Fitting a helical minibinder to a phosphoesterase

How can two helices grip a surface made mostly of loops, where charged, polar and oily groups lie side by side? Covering an oily group is favorable, but a buried polar one needs a partner to replace its water. That is the problem posed by this site on a Planctomycetia phosphoesterase.

Target sequence: MLIGILSDTHDRFERTQRAVQLLQEAGAEALVHCGDVTRPDMLSALTPLPAWFVFGNCDHTIALEREAEKLGIHCLGDGGEIELGGRRLAVTHSHLPGEVSRLLQAKPDYLFSGHSHIANDWQEGSTRRINPGALHRAAKYTVVLLNLETDEARSLEVAD

Starting binder, 63 residues: QSEIEELEELIRMAERILGWLRRRLASPSVSPSDRRRYRDNYQEIRASQAVFRRELREARRAQ

Co-folded model of the target and the binder:
């Protein structure tokens, strides 16, 4: 199962649409958004695929929850764990103290995060951590295509 | 308050990662492939930090 990971879209609707189109064309079957969306209407850019998201530090929680319910997009609050492709995937924006540590205690296969606007991919104990980068305030705008069967991750650059 | 504070936090987070990479690059025991990867990461993070610093200057000017 191929999944797309994106974060920190910060109201960049057209860039987010291009990013999702790029991931979809590359074979992504689901999307995980690591927070800082931020307007509720941004969620419609995720609707081509099944999608999960978390709140970031810039997000208005009530308005996002209401829009997510209307669109059938899964809201994980400040952080949560899902199962896709037989893998346990934890997600948090990482801006709240203790959320990363809490999620890591369950030893998921992956933990996805955002917040720093810096793409990174590293191992922490038994958990692989991925920050896909940002679609706002970065020298390069990136998303990640992850193969949950092979563990291959590809960083994809999104045009300005 | 929130935009300036957010940009300041982005700069601090970038500096922490850059500090770690500098220490790794100074170590003679780092493999050649890891050294290339760390140098590339370092340059990419510095480029993003420059974006953060430019936007911080602009945000302060707008106040």
């Amino acid at each position: 199962m191929l999944i797309g990971i994106l974060s920190d879209t910060h109201d960049r609707f057209e860039r987010t649409q291009r990013a999702v189109q790029l991931l979809q064309e590359a074979g992504a079957e689901a999307l995980v958004h690591c927070g800082d969306v931020t307007r509720p209407d941004m969620l419609s850019a995720l609707t081509p695929l099944p999608a999960w998201f978390v709140f970031g530090n810039c997000d208005h929680t009530i308005a996002l929850e209401r829009e997510a319910e209307k669109l059938g997009i899964h809201c994980l609050g400040d952080g949560g764990e899902i199962e896709l492709g037989g893998r346990r995937l934890a997600v948090t924006h990482s801006h709240l103290p203790g959320e990363v540590s809490r999620l890591l205690q369950a030893k998921p296969d992956y933990l996805f995060s955002g917040h720093s606007h810096i793409a990174n991919d590293w191992q922490e104990g038994s958990t692989r951590r991925i920050n896909p980068g940002a679609l706002h305030r970065a020298a390069k705008y990136t998303v990640v295509l992850l193969n949950l069967e092979t563990d291959e991750a590809r960083s994809l650059e999104v045009a300005d | 308050q929130s935009e300036i504070e957010e940009l300041e936090e982005l700069i601090r987070m970038a500096e922490r990662i850059l500090g770690w990479l500098r220490r790794r690059l100074a170590s003679p025991s780092v493999s050649p492939s890891d050294r290339r990867r760390y140098r590339d990461n370092y340059q990419e993070i510095r480029a993003s930090q420059a974006v953060f610093r430019r936007e911080l200057r602009e945000a302060r000017r707008a106040q």

All structures and binding outcomes here are computed, not measured. Residues numbered above 100 are the target's; the rest are the binder's unless stated otherwise. Each step modifies the best design so far and is judged against it.

We begin with serine in place of Glu3, glutamine for Glu6, arginine for Leu10 and serine for Ala47. Both glutamates pair with Arg137, Leu10 rests on Ser116 and His117, and Ala47 grazes Ala139. True or false: binding weakens.

Prediction: True, greatly. No reliable complex emerges, perhaps because removing two acids and adding a positive charge disfavors approaching Arg137.

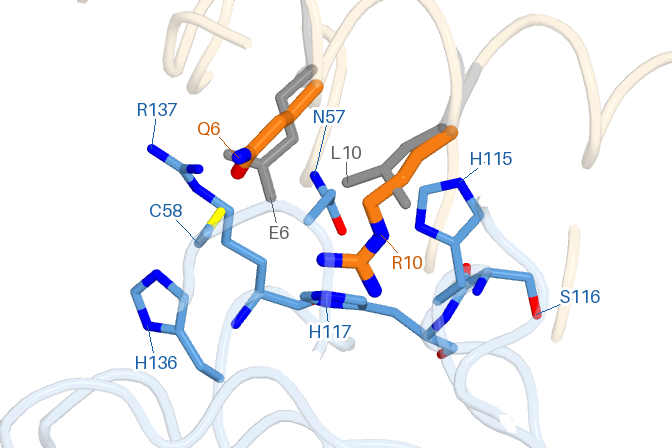
Arginine for Leu10 and glutamine for Glu6, overlaid on the earlier pose near His117 and Arg137, with old side chains gray, new ones orange and target residues blue. Throughout, dashed lines are the polar contacts of just the one model drawn; the text counts only contacts that most of the models share.

Take aspartate in place of Glu44, asparagine for Val51, alanine for Phe52 and glutamine for Glu55. Glu44 pairs with Lys140; the others lie against Arg137. Is recognition compromised?

Prediction: Yes, severely. The binder's placement becomes uncertain, plausibly because Arg137 loses both nonpolar cover and an acidic partner.

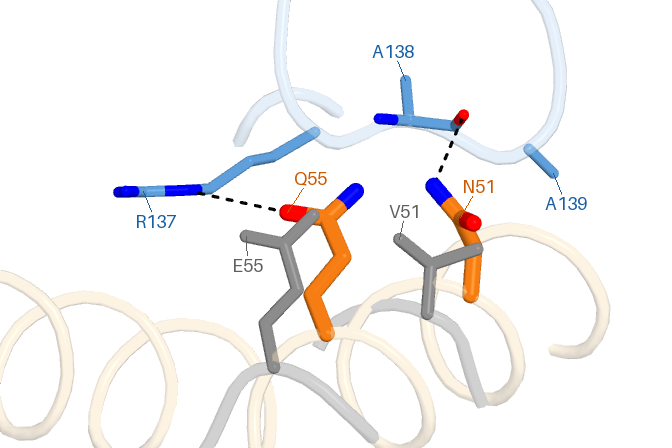
Asparagine for Val51 and glutamine for Glu55, with Arg137 and Ala139.

Glu6 pairs with Arg137 but lies near the target's Asp36, while Ile45 touches Ile118. With isoleucine in place of Glu6 and valine for Ile45, does binding go down?

Prediction: No, it goes up, and both replacements are kept. Ile6 grazes the target's Cys58 and Arg137, and Val45 still meets Ile118. Leu10 now reaches Arg137, and Phe52 reaches Ile118. Relieving repulsion between acids may outweigh the lost salt bridge.

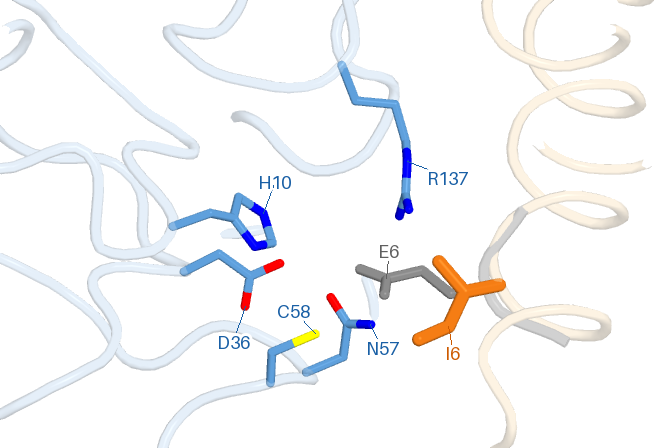
Isoleucine for Glu6, with the target's Asp36, Cys58 and Arg137.

Consider glutamate in place of Ile6, tyrosine for Leu10, phenylalanine for Met13 and asparagine for Arg37. Leu10 and Met13 cover His115 through His117; the others make glancing contacts. Binding: up, down or flat?

Prediction: Far down, although Glu6 regains Arg137 and Tyr10 hydrogen-bonds to His117. Phe13 meets Ser116 but loses His115. Rigid rings may fit this loop poorly, or the restored acid may be costly.

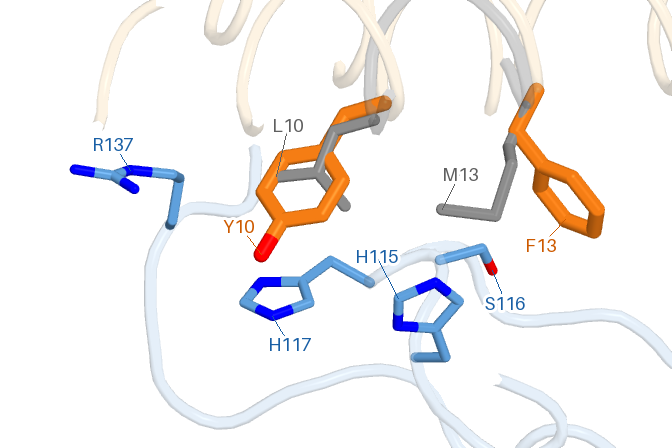
Tyrosine for Leu10 and phenylalanine for Met13, with His115 through His117.

Now put threonine in place of Gln1, tyrosine for Met13, and tryptophan for both Glu3 and Glu55. Gln1 brushes the target's Asn57, Met13 covers His115 and Ser116, and both acids pair with Arg137. True or false: binding weakens.

Prediction: True, sharply, with no dependable docking. Losing both salt bridges while adding bulk is a likely cause.

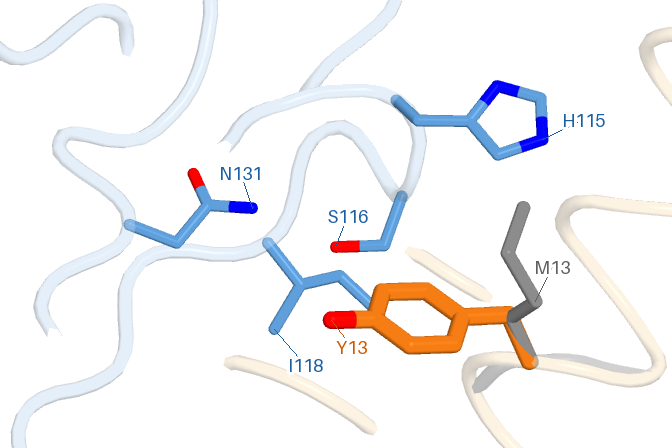
Tyrosine for Met13, overlaid on the earlier pose near His115 and Ser116.

Try methionine in place of Ile17, glutamine for Asn41, glycine for Gln43 and aspartate for Glu55. Ile17 touches Ile118, Asn41 skims Ala119 and Asn120, Gln43 has no lasting contact, and Glu55 pairs with Arg137. Does recognition suffer?

Prediction: No, it improves, and all four carry forward. Met17 spans Ile118 and Asn120, Gln41 hydrogen-bonds to Asn120, and Asp55 keeps the salt bridge. Arg137 gains contact with Val51 but loses Leu10. Longer reach toward Asn120 may help.

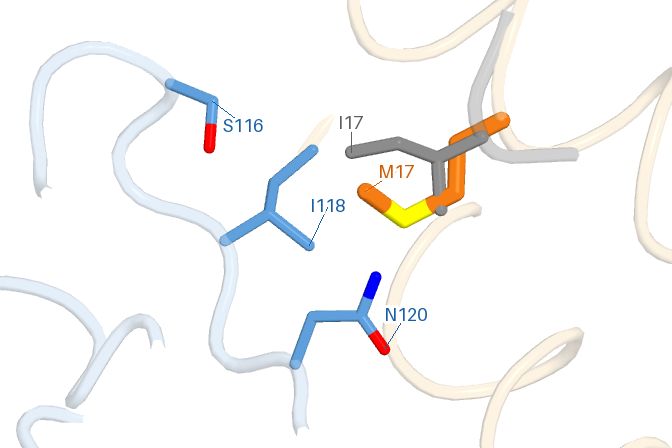
Methionine for Ile17, with Ile118 and Asn120.

Gln1 brushes the target's Asn57, Leu10 and Met13 cover Ser116, and Ser48 hydrogen-bonds to Ala139's backbone. With aspartate in place of Gln1, alanine for Leu10, serine for Met13 and proline for Ser48, does binding fall?

Prediction: Yes, steeply, leaving no credible arrangement. Smaller side chains probably uncover the loop, and proline cannot donate that hydrogen bond.

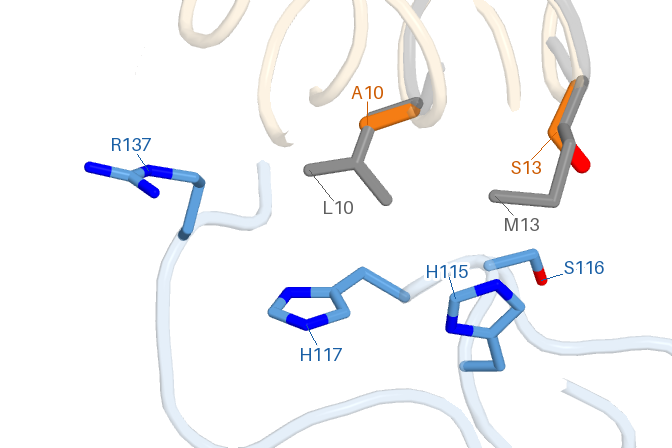
Alanine for Leu10 and serine for Met13, overlaid on the earlier pose near Ser116.

Suppose we have threonine in place of Gln41, leucine for Ser48, glutamate for Val51 and aspartate for Phe52. The first two originals hydrogen-bond to Asn120 and Ala139, respectively; the others flank Arg137. Is binding up, down or flat?

Prediction: Far down, with no settled complex. Acids near arginine apparently cannot compensate for lost packing and hydrogen bonds.

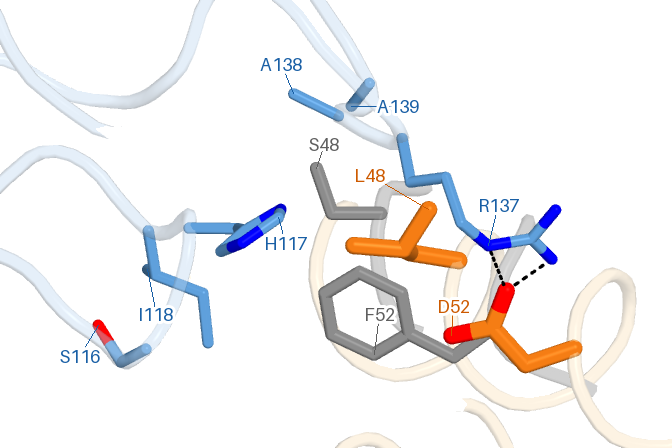
Leucine for Ser48 and aspartate for Phe52, with Ile118, Arg137 and Ala139.

Next comes glutamine in place of Glu3, histidine for Phe52, and glutamate for both Ser48 and Asp55. Ser48 bonds to Ala139; the rest engage Arg137. True or false: binding weakens.

Prediction: True, greatly, and docking is unresolved. Glutamate served at position 55 earlier, so suspicion falls on the other replacements.

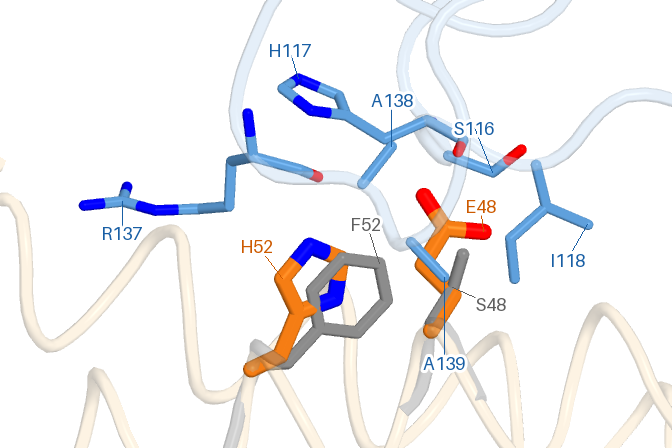
Glutamate for Ser48 and histidine for Phe52, overlaid on the earlier pose near Arg137 and Ala139.

Take threonine in place of Ala14, lysine for Arg37, valine for Phe52 and isoleucine for Asp55. Ala14 grazes Ile118, Arg37 skims Asp121, and the other two hold Arg137. Is recognition compromised?

Prediction: Yes, badly. No trustworthy fit appears, perhaps because valine lacks the ring's breadth and isoleucine the acid's charge.

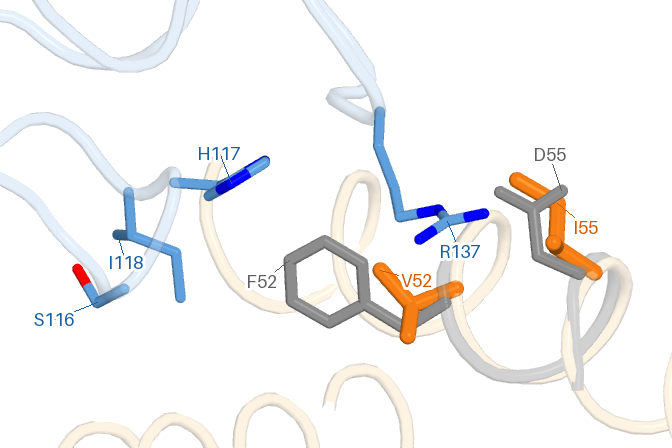
Valine for Phe52 and isoleucine for Asp55, overlaid on the earlier pose near His117 and Arg137.

Ile6 brushes the target's Cys58, Glu9 hydrogen-bonds to His115, and Val51 and Phe52 flank Arg137. With valine in place of Ile6, leucine for Glu9, glycine for Val51 and lysine for Phe52, does binding drop?

Prediction: Yes, heavily, with no clear placement. Leucine cannot keep the hydrogen bond, glycine offers little packing, and lysine may repel Arg137.

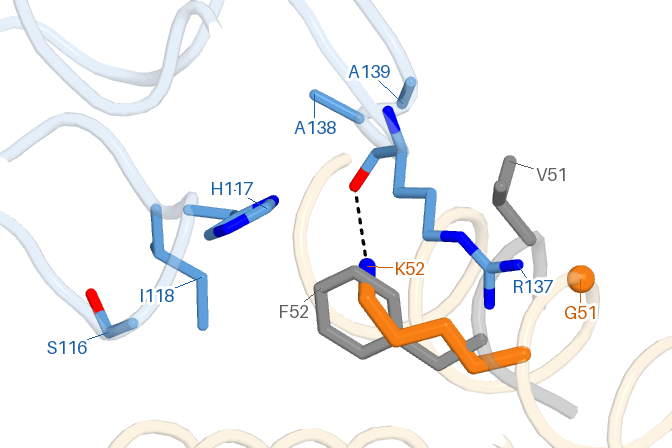
Glycine for Val51 and lysine for Phe52, with Ile118 and Arg137.

Consider leucine in place of Glu3, which pairs with Arg137, and asparagine for Gln41, which bonds to Asn120. Binding: up, down or flat?

Prediction: Down. Leu3 only grazes Arg137, Asn41 makes no lasting contact, and Val51 loses Ala138. Lost charge and shorter reach may both contribute.

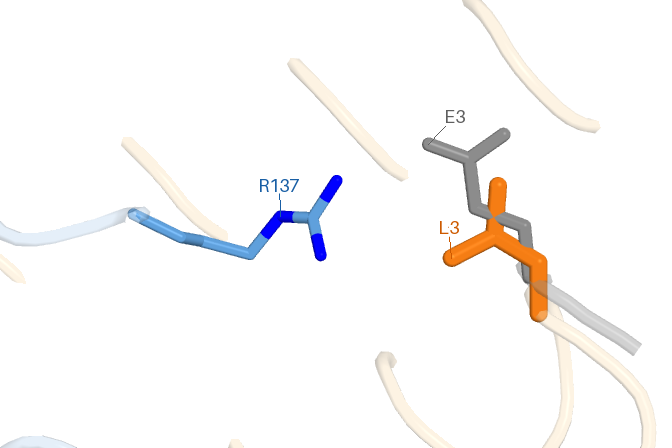
Leucine for Glu3, with Arg137.

Now put isoleucine in place of both Leu7 and Glu44, proline for Ala47 and asparagine for Ser48. Leu7 touches Arg137, Glu44 pairs with Lys140, Ala47 skims Ala139, and Ser48 bonds to its backbone. True or false: binding weakens.

Prediction: False, it strengthens, and all four stay. Asn48 keeps the backbone bond and adds contact with Ile118. Ile7 retains Arg137, Ile44 brushes Ile118 and Ala119, and Pro47 skims Ala139. Gln41 shifts its hydrogen bond to Ala119's backbone, and Leu10 regains Arg137. Closer packing may explain the gain, though the contacts do not explain tolerating proline in a helix.

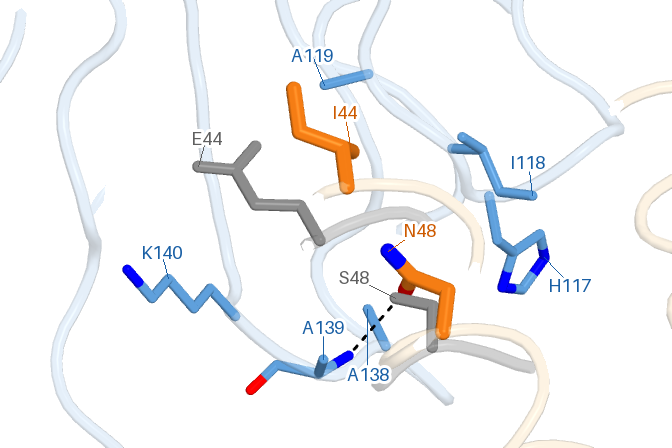
Isoleucine for Glu44 and asparagine for Ser48, with Ile118, Ala139 and Lys140.

Try glutamine in place of Glu3, histidine for Gln41, proline for Ile44 and valine for Asp55. Both acids pair with Arg137, while Gln41 bonds to Ala119 and Ile44 brushes it. Does recognition suffer?

Prediction: Yes, severely, leaving no convincing complex. Lost charge pairing probably hurts, and another proline may distort the helix.

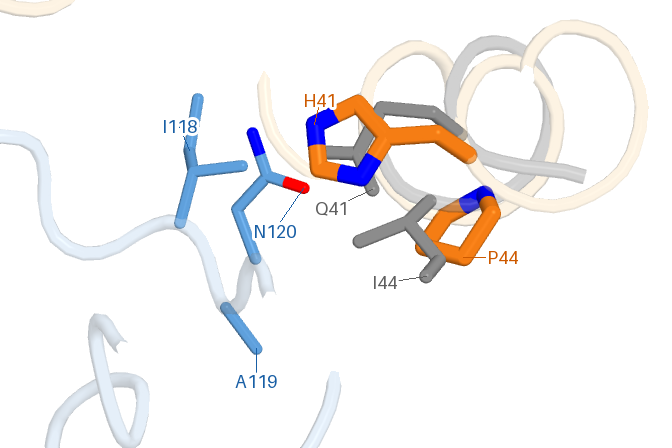
Histidine for Gln41 and proline for Ile44, overlaid on the earlier pose near Ala119 and Asn120.

Glu3 pairs with Arg137, Leu10 and Met13 cover Ser116, and Ile44 grazes Ile118. With aspartate in place of Glu3, isoleucine for Leu10, serine for Met13 and arginine for Ile44, does binding go down?

Prediction: Yes, sharply, and placement is uncertain. Altered branching and a shortened side chain may spoil packing around Ser116, though no replacement is tested alone.

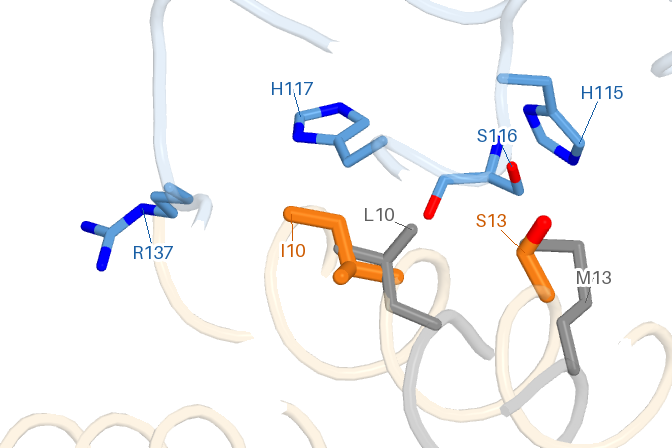
Isoleucine for Leu10 and serine for Met13, with His115 through His117.

Take glycine in place of Ile6, valine for both Met17 and Gln41, and glutamine for Asp55. The originals meet the target's Cys58 (lightly), Ile118, Ala119 and Arg137, respectively. Is binding up, down or flat?

Prediction: Far down, without reliable docking. Shorter reach, a lost salt bridge and a looser helix could all contribute.

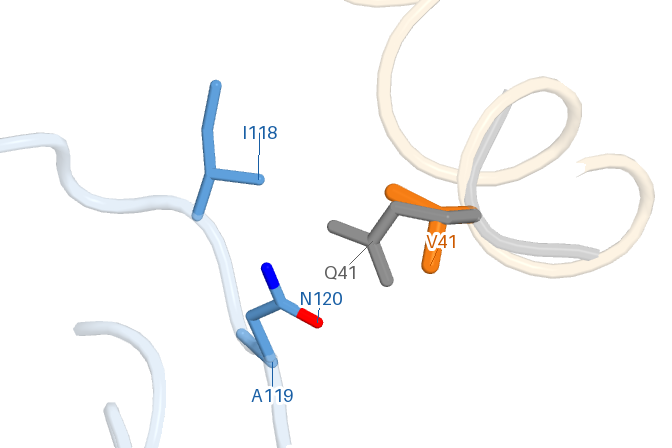
Valine for Gln41, overlaid on the earlier pose near Ala119 and Asn120.

The best design overall combines the third, sixth and thirteenth steps. Its interface is confidently modelled, and it is predicted to bind far better than the start.

Final sequence: QSEIEIIEELIRMAERMLGWLRRRLASPSVSPSDRRRYRDQYGIVRPNQAVFRRDLREARRAQ

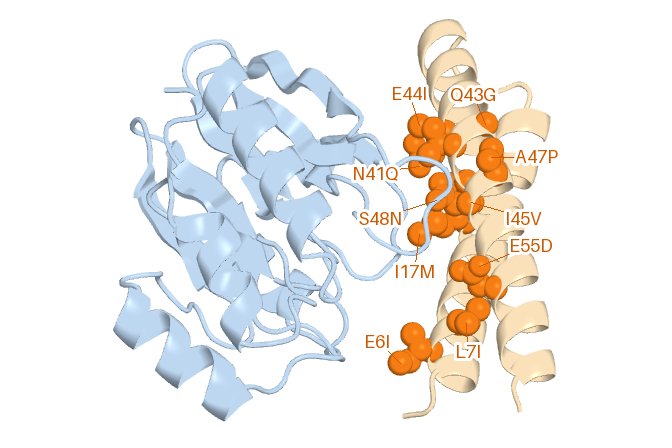
The final complex, with the target pale blue, the binder pale orange and changed side chains as orange spheres.

What does this target want? The predictions favor surrounding Arg137 with acids at binder positions 3 and 55 and nonpolar side chains at 7, 10, 51 and 52. Along His115 through Ile118, they favor Leu10, Met13, Met17, Val45 and the broad ring of Phe52. Hydrogen bonds complete the fit: Glu9 to His115, Gln41 to Ala119's backbone and Asn48 to Ala139's backbone. Acids at 6 and 44 appear dispensable.

Because replacements came in groups, individual preferences remain inferences. Still, the predictions argue against removing the acids at 3 and 55, replacing Phe52, shortening Gln41, or putting tiny or aromatic side chains at 10 and 13.